# Reading a nanobody interface one substitution at a time

A helical phenylalanine stands out at this site on an integrase-like protein from Serpentinicella alkaliphila, its ring surrounded by charged and nonpolar neighbours. The binder is a nanobody, numbered sequentially rather than by an antibody scheme. All structures and outcomes here are computed predictions, not measurements.

Target: MSQLLEKMKMDLTLNEYSPNTQKTYLDNVSHLSKHFAKPPGLLTEDDIRDYLFHSITVRKLSSSFVNTAYSAIKFFFETTLGRDWNM

Starting nanobody: QVQLQESGGGLVQPGGSLRLSCAASGRTSSIYAASWFRQAPGKEREFVATAFWRSGNTFYADSVQGRFTVSRDNAKNTVYLQMNSLKPEDTAVYYCAIDTDTSYSSGFDYWGQGTQVTVSS

Predicted complex (target, then binder):
């Protein structure tokens, strides 16, 4: 697990997320990073928008799945990376 | 409104190559994504590849990964599908589709009429 994903795990623990939620969030960011072949810190807002668009329109993933992915990514950017999130 | 015209289909032997083109005309300033889909007789239409206009990101179906390349020319409002190492199972009508809306609830707004690709010895 990358240094940023280790930090994300610590951030999730400190924010009192359940172990199951922690795993789901980490898996979402890990899959996103693997999809683009980029370290998590190099993911851009465009990468995320394109990924979510594809998930909805092509993969036809449920709204519940997409909302969870969105929440995981938002947490990563805002809390772990300390970046503004305007998606 | 946007009009799409596919071209470049044809008959090719297994292992061969084809390059499909999809030219967009009309109100093209808001194109967000362009995709290729295909439909074989008696089967459901399936996703092949997508190119995103601004980012340049691309996505591929597992069945074509490594063999097909989607690309675009923003100046010409054209998306391409380079198909290499073609197999009989790639035989289908190939459709170009574009989306001009970044809403996650939207499907593809515009579709071409399709171009036939036949891979046969």
């Amino acid at each position: 697990m990358s240094q940023l994903l280790e930090k994300m795990k610590m951030d999730l623990t400190l924010n009192e997320y359940s172990p199951n939620t922690q795993k789901t969030y980490l898996d979402n960011v890990s899959h996103l990073s693997k999809h683009f072949a980029k370290p998590p810190g190099l993911l851009t807002e465009d990468d995320i928008r394109d990924y979510l668009f594809h998930s909805i329109t092509v993969r036809k993933l449920s709204s519940s799945f997409v909302n969870t992915a969105y929440s995981a990514i938002k947490f990563f950017f805002e809390t772990t990376l300390g970046r503004d999130w305007n998606m | 409104q946007v009009q799409l015209q596919e071209s470049g289909g044809g008959l090719v032997q297994p292992g061969g190559s084809l390059r499909l083109s999809c030219a967009a005309s009309g109100r093209t300033s808001s194109i967000y994504a362009a995709s290729w889909f295909r439909q074989a007789p008696g089967k459901e239409r399936e996703f092949v590849a997508t190119a995103f206009w601004r980012s340049g990101n691309t996505f591929y179906a597992d069945s074509v990964q490594g063999r097909f390349t989607v690309s675009r020319d923003n100046a010409k409002n054209t998306v391409y599908l380079q198909m290499n190492s073609l197999k009989p199972e790639d035989t289908a009508v190939y459709y170009c589709a574009i989306d001009t809306d970044t809403s996650y609830s939207s499907g593809f707004d515009y579709w071409g009429q399709g171009t036939q690709v036949t891979v046969s010895s």

Initially, the binder's Tyr32, Ala33, Phe52, Asp99, Tyr104 and Phe108 surround that ring, target Phe53. Binder Tyr32, Ser55 and Asn57 hydrogen-bond to target Asp50. Each candidate is built from, and compared with, the current lead, beginning with this design.

## Candidate 1

What do Asp101→Ser and Thr102→Ser do in CDR3?

Prediction: Binding is essentially unchanged, and the starting design remains the lead. Asp101 only grazes target Phe53, and neither Thr102 nor the new serines make lasting contact. Binder Phe108 slips off Phe53 without evident cost.

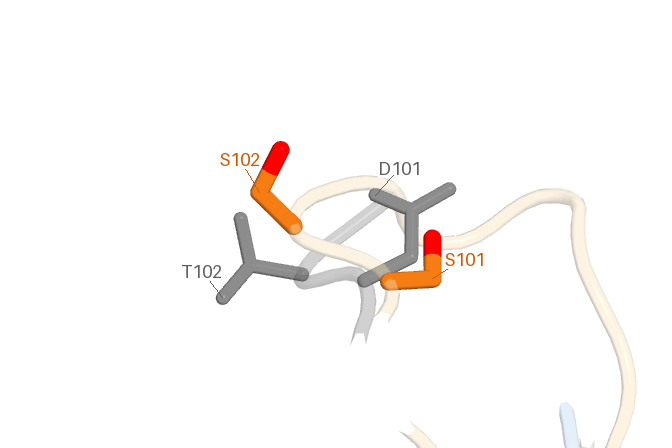
Asp101→Ser and Thr102→Ser, with old side chains gray and new ones orange; target residues, blue in close-ups, are too distant to appear. The close-ups each come from a single predicted structure, whose polar contacts are dashed; the discussion ignores those that don't recur across predictions.

## Candidate 2

What happens with Asp101→Ser alone?

Prediction: It scores level with the current lead and is not kept. Serine brushes target Phe53 as aspartate does, and binder Phe108 again leaves that ring. The charge at this peripheral position seems unimportant.

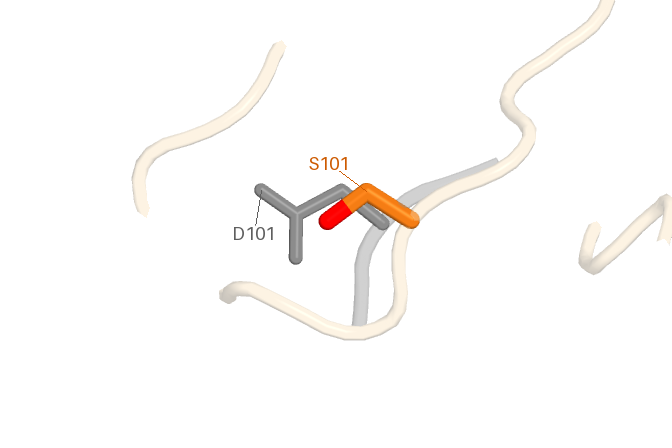
Asp101→Ser, with no target residue near enough to draw.

## Candidate 3

How does Asn57→Ile affect CDR2?

Prediction: The modelled interaction gets weaker, so asparagine stays. Its amide hydrogen-bonds to target Asp47 and Asp50, which isoleucine's side chain cannot do. That may explain the loss, though the candidate has no reliable pose.

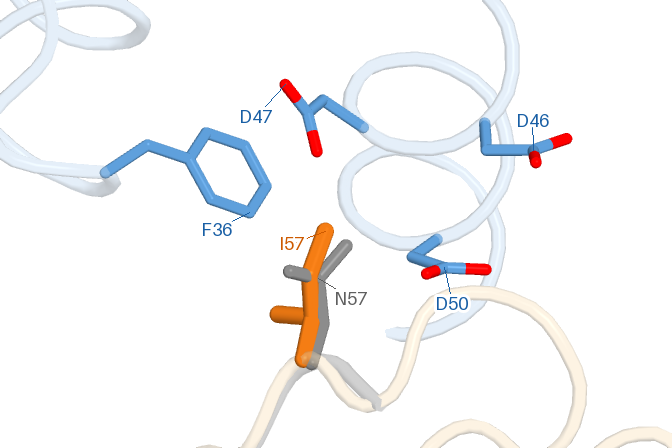
Asn57→Ile overlaid on the lead's pose, near target Phe36, Asp46, Asp47 and Asp50.

## Candidate 4

What follows from Arg54→Trp in CDR2?

Prediction: A large predicted loss rules it out. Arginine forms a salt bridge with target Asp46 while lying near the like-charged target Arg49. Tryptophan's placement is uncertain, but losing the bridge probably outweighs any relief from repulsion.

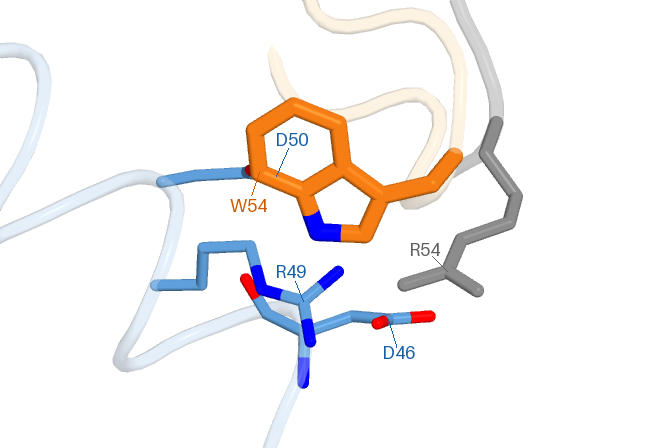
Arg54→Trp overlaid on the lead's pose, near target Asp46, Arg49 and Asp50.

## Candidate 5

How does Thr50→Tyr fare in CDR2?

Prediction: It is predicted to bind far worse and is dropped. Threonine only just reaches target Val58. No dependable pose emerges for tyrosine, whose much larger side chain may crowd the interface.

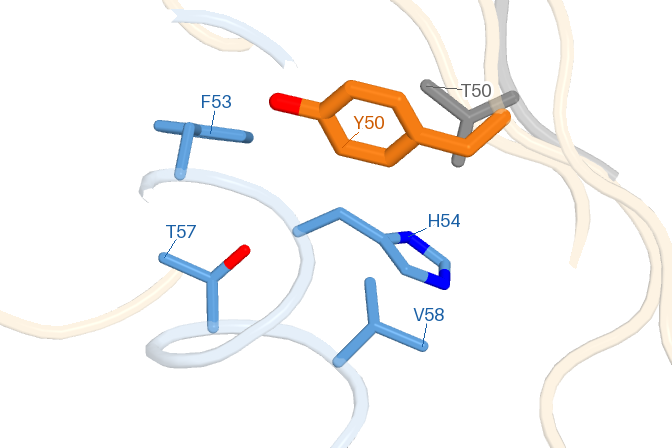
Thr50→Tyr overlaid on the lead's pose, near target Phe53, His54, Thr57 and Val58.

## Candidate 6

What does Asp99→Ala do in CDR3?

Prediction: A large predicted gain makes this the current lead. Both residues rest against target Phe53, and binder Tyr104 actually loses contact with target Leu52 and Ile56, so added contacts cannot explain it. Plausibly, a methyl group suits the ring better than a carboxylate, which is costly to strip of water.

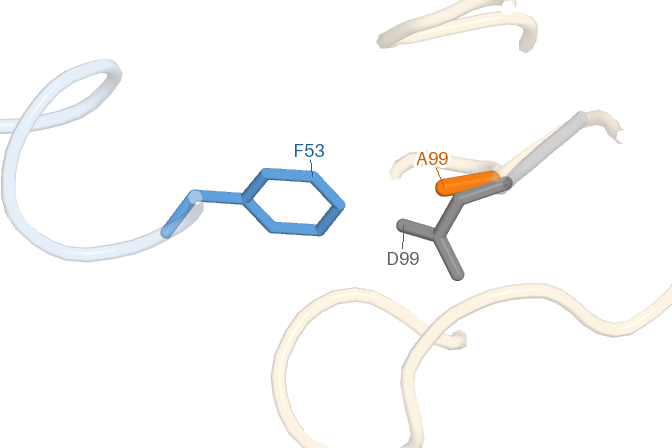
Asp99→Ala beside target Phe53.

## Candidate 7

What comes of pairing Asp101→Ser with Ser105→Arg in CDR3?

Prediction: The pair scores above the current lead, and both are carried forward. Position 101 stays clear of the target. Where Ser105 skims target Ile56, arginine lies against it and hydrogen-bonds to target Asn67.

Binder Tyr32 and Thr102 gain backbone-mediated hydrogen bonds to target Asp50 and Arg49 respectively, and binder Tyr104 regains target Leu52. Binder Ser55 and Phe59 lose some packing. Arginine's reach is the likelier cause, but it is never tested alone.

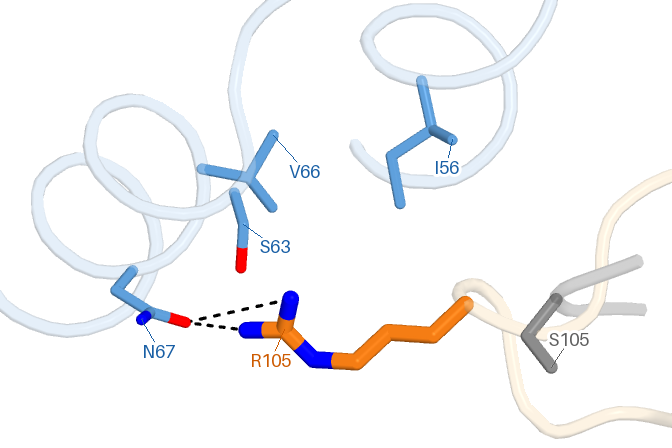
Ser105→Arg among target Ile56, Ser63, Val66 and Asn67.

## Candidate 8

What is the effect of Tyr104→Ala in CDR3?

Prediction: The candidate is predicted to bind worse, so tyrosine remains. Its ring spans target Arg49, Leu52, Phe53, Ile56 and Met87, whereas alanine reaches only Ile56. Candidate 7's backbone-mediated bonds also disappear. Minor new packing elsewhere apparently cannot replace this broad cover.

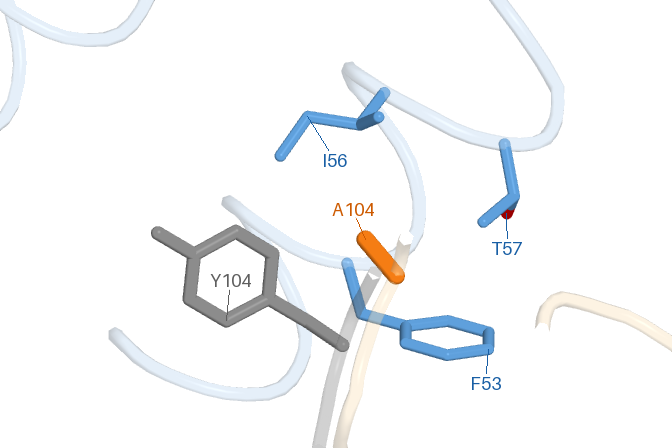
Tyr104→Ala, with the earlier binder overlaid on the new pose, near target Phe53, Ile56 and Thr57.

## Candidate 9

What changes with Phe52→Trp in CDR2?

Prediction: The modelled interaction gets stronger, and this becomes the current lead. Tryptophan keeps phenylalanine's contacts with target Asp50 and Phe53 and extends to target Phe36 and His54. Binder Asn57 also meets Phe36, while binder Phe59 withdraws from Phe36 and Asp50. The wider ring probably fills this aromatic patch better.

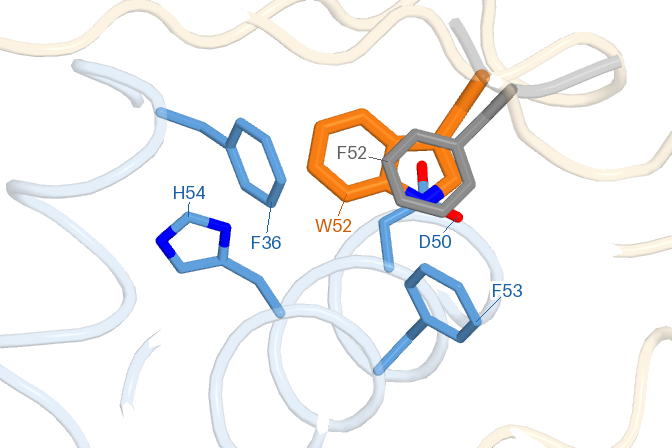
Phe52→Trp among target Phe36, Asp50, Phe53 and His54.

## Candidate 10

How does Phe108→Tyr play out in CDR3?

Prediction: The computed result is a tie, and the lead is unchanged. Either ring sits against target Phe53 and Thr57, and the added hydroxyl finds no hydrogen-bond partner on the target.

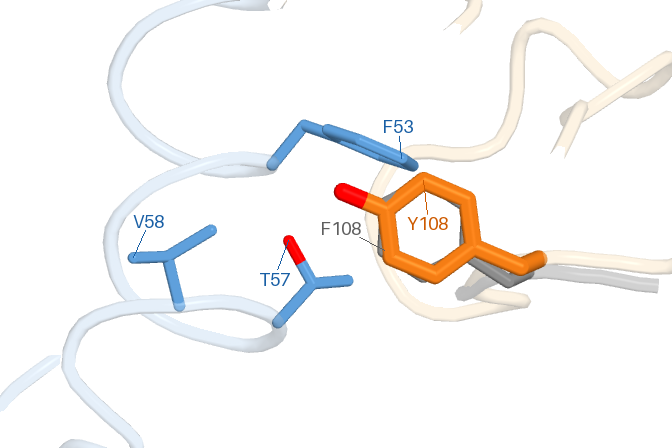
Phe108→Tyr near target Phe53, Thr57 and Val58.

## Candidate 11

Where does Phe59→Lys in CDR2 leave the design?

Prediction: It scores about the same, so phenylalanine stays. The ring contacts target His35 and His54. Lysine gives up His54 but lies along His35 and hydrogen-bonds to its backbone, apparently an even trade.

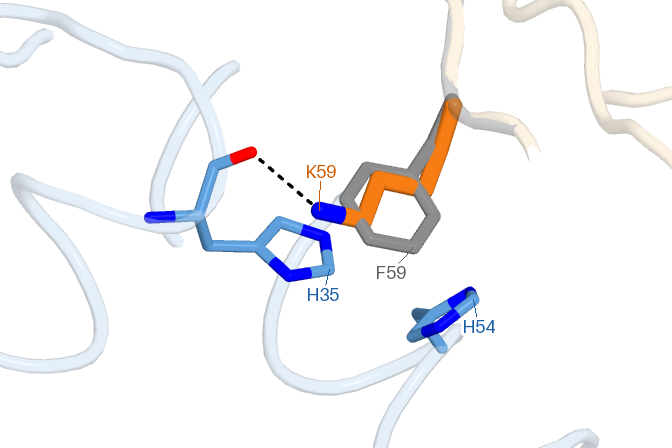
Phe59→Lys beside target His35 and His54.

## Candidate 12

What results from Tyr32→Pro in CDR1 with Asn57→Tyr in CDR2?

Prediction: The pair scores far below the current lead and is discarded. Tyr32 packs against target Arg49 and Phe53 and hydrogen-bonds to both their neighbour Asp50 and the Arg49 backbone. Asn57 bonds to target Asp47 and Asp50. Proline lacks tyrosine's hydroxyl, and tyrosine may be too long at 57, but the pose is unreliable and the effects are inseparable.

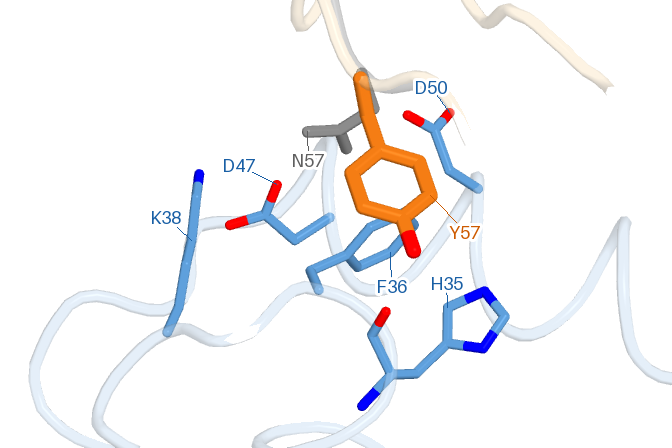
Asn57→Tyr overlaid on the lead's pose, near target His35, Phe36, Lys38, Asp47 and Asp50.

## Candidate 13

What does Gly107→Ala bring to CDR3?

Prediction: It brings a predicted loss, and glycine is retained. Glycine lightly touches target Phe53 and Thr57, alanine only Thr57. So small a contact change explains little; the loop may need glycine's backbone freedom.

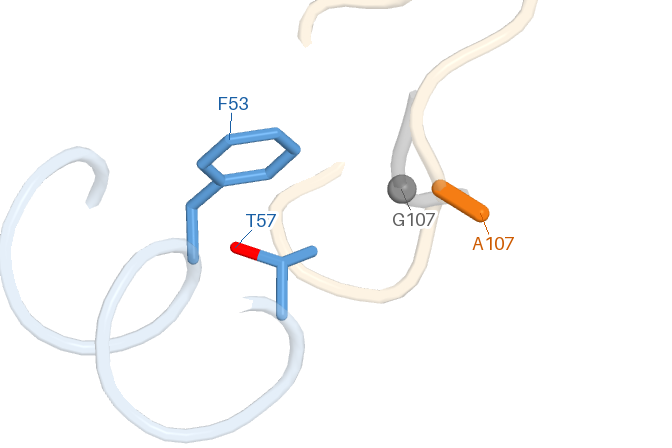
Gly107→Ala near target Phe53 and Thr57.

## Candidate 14

How does the interface respond to Trp52→Arg in CDR2?

Prediction: The modelled interaction gets much weaker, so tryptophan stays. Arginine forms a salt bridge with target Asp50 but abandons target Phe36, Phe53 and His54. Binder Phe47, Asn57 and Thr102 also lose contacts. Aromatic packing seems worth more here than a charge pair.

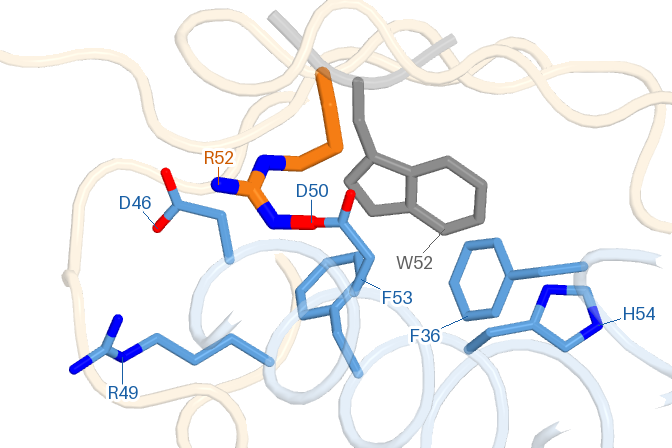
Trp52→Arg among target Phe36, Asp46, Arg49, Asp50, Phe53 and His54.

## Candidate 15

What do Ser55→Gly in CDR2 and Tyr104→Gly in CDR3 do together?

Prediction: They give a large predicted loss, and neither is kept. They remove the hydroxyl that bonds to target Asp50 and the ring covering target Leu52, Ile56 and Met87. Candidate 8 suggests the ring matters, but this candidate has no trustworthy pose, and serine's share is unknown.

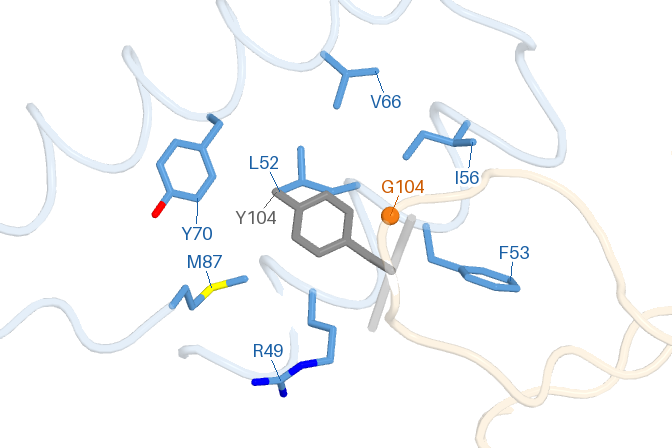
Tyr104→Gly overlaid on the lead's pose, near target Arg49, Leu52, Phe53, Ile56, Val66, Tyr70 and Met87.

## Candidate 16

What happens with Phe59→Trp in CDR2 plus Tyr104→Trp in CDR3?

Prediction: This candidate scores below the current lead and is set aside. Trp59 retains target His35 and His54, while Trp104 keeps tyrosine's partners except target Ile56. Binder Trp52 gains a hydrogen bond to target Asp50, but it and binder Asn57 leave target Phe36, and binder Phe47 leaves His54. Either larger ring could be disturbing the fit.

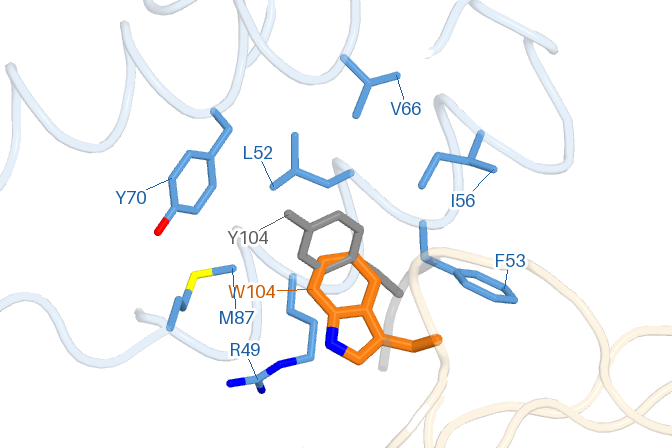
Tyr104→Trp among target Arg49, Leu52, Phe53, Ile56, Val66, Tyr70 and Met87.

## Candidate 17

What does Ala99→Arg do in CDR3?

Prediction: It is predicted to bind much worse, so alanine stays. Arginine still touches target Phe53, but binder Tyr32 loses its bonds to the target backbone at Arg49 and Asp50, and binder Trp52 loses target Phe36. Together with the aspartate result, this suggests the position needs something small and uncharged.

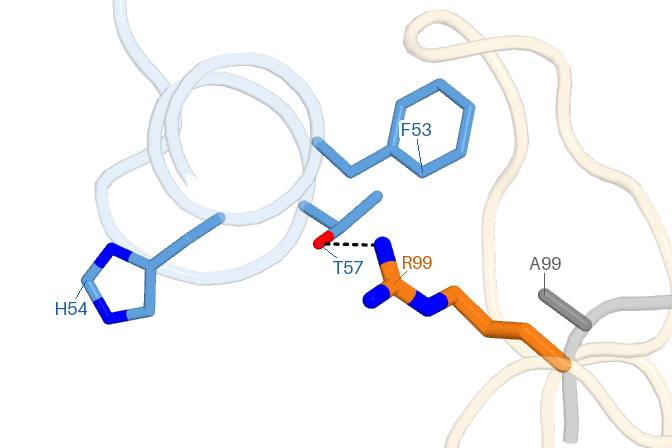
Ala99→Arg near target Phe53, His54 and Thr57.

## The resulting design

Candidate 9 is the overall best, carrying Phe52→Trp, Asp99→Ala, Asp101→Ser and Ser105→Arg. It is predicted to bind far better than the starting nanobody, with a confidently modelled interface.

Final nanobody: QVQLQESGGGLVQPGGSLRLSCAASGRTSSIYAASWFRQAPGKEREFVATAWWRSGNTFYADSVQGRFTVSRDNAKNTVYLQMNSLKPEDTAVYYCAIATSTSYRSGFDYWGQGTQVTVSS

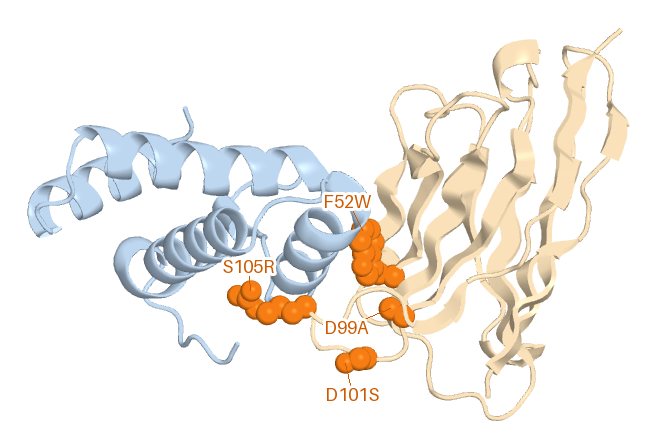
The final complex, with the target pale blue, the binder pale orange and side chains that differ from the start as orange spheres.

## What this target wants

The predictions favor surrounding target Phe53 with aromatic and small nonpolar side chains. In the binder, that means alanine at 99, tryptophan at 52 reaching target Phe36 and His54, and tyrosine at 104 covering target Leu52, Ile56 and Met87.

They also favor polar partners for target Asp46, Asp47 and Asp50, supplied by binder Arg54, Asn57, Tyr32 and Ser55, though the last two are only tested in pairs. Binder Arg105 appears to extend the interface usefully to target Asn67.

Binder positions 59, 101 and 108 tolerate the single substitutions tried. The predictions argue against charge at binder 99, arginine at 52, a large ring at 50, shrinking Tyr104, enlarging Gly107, or replacing Arg54 or Asn57 with hydrophobic residues.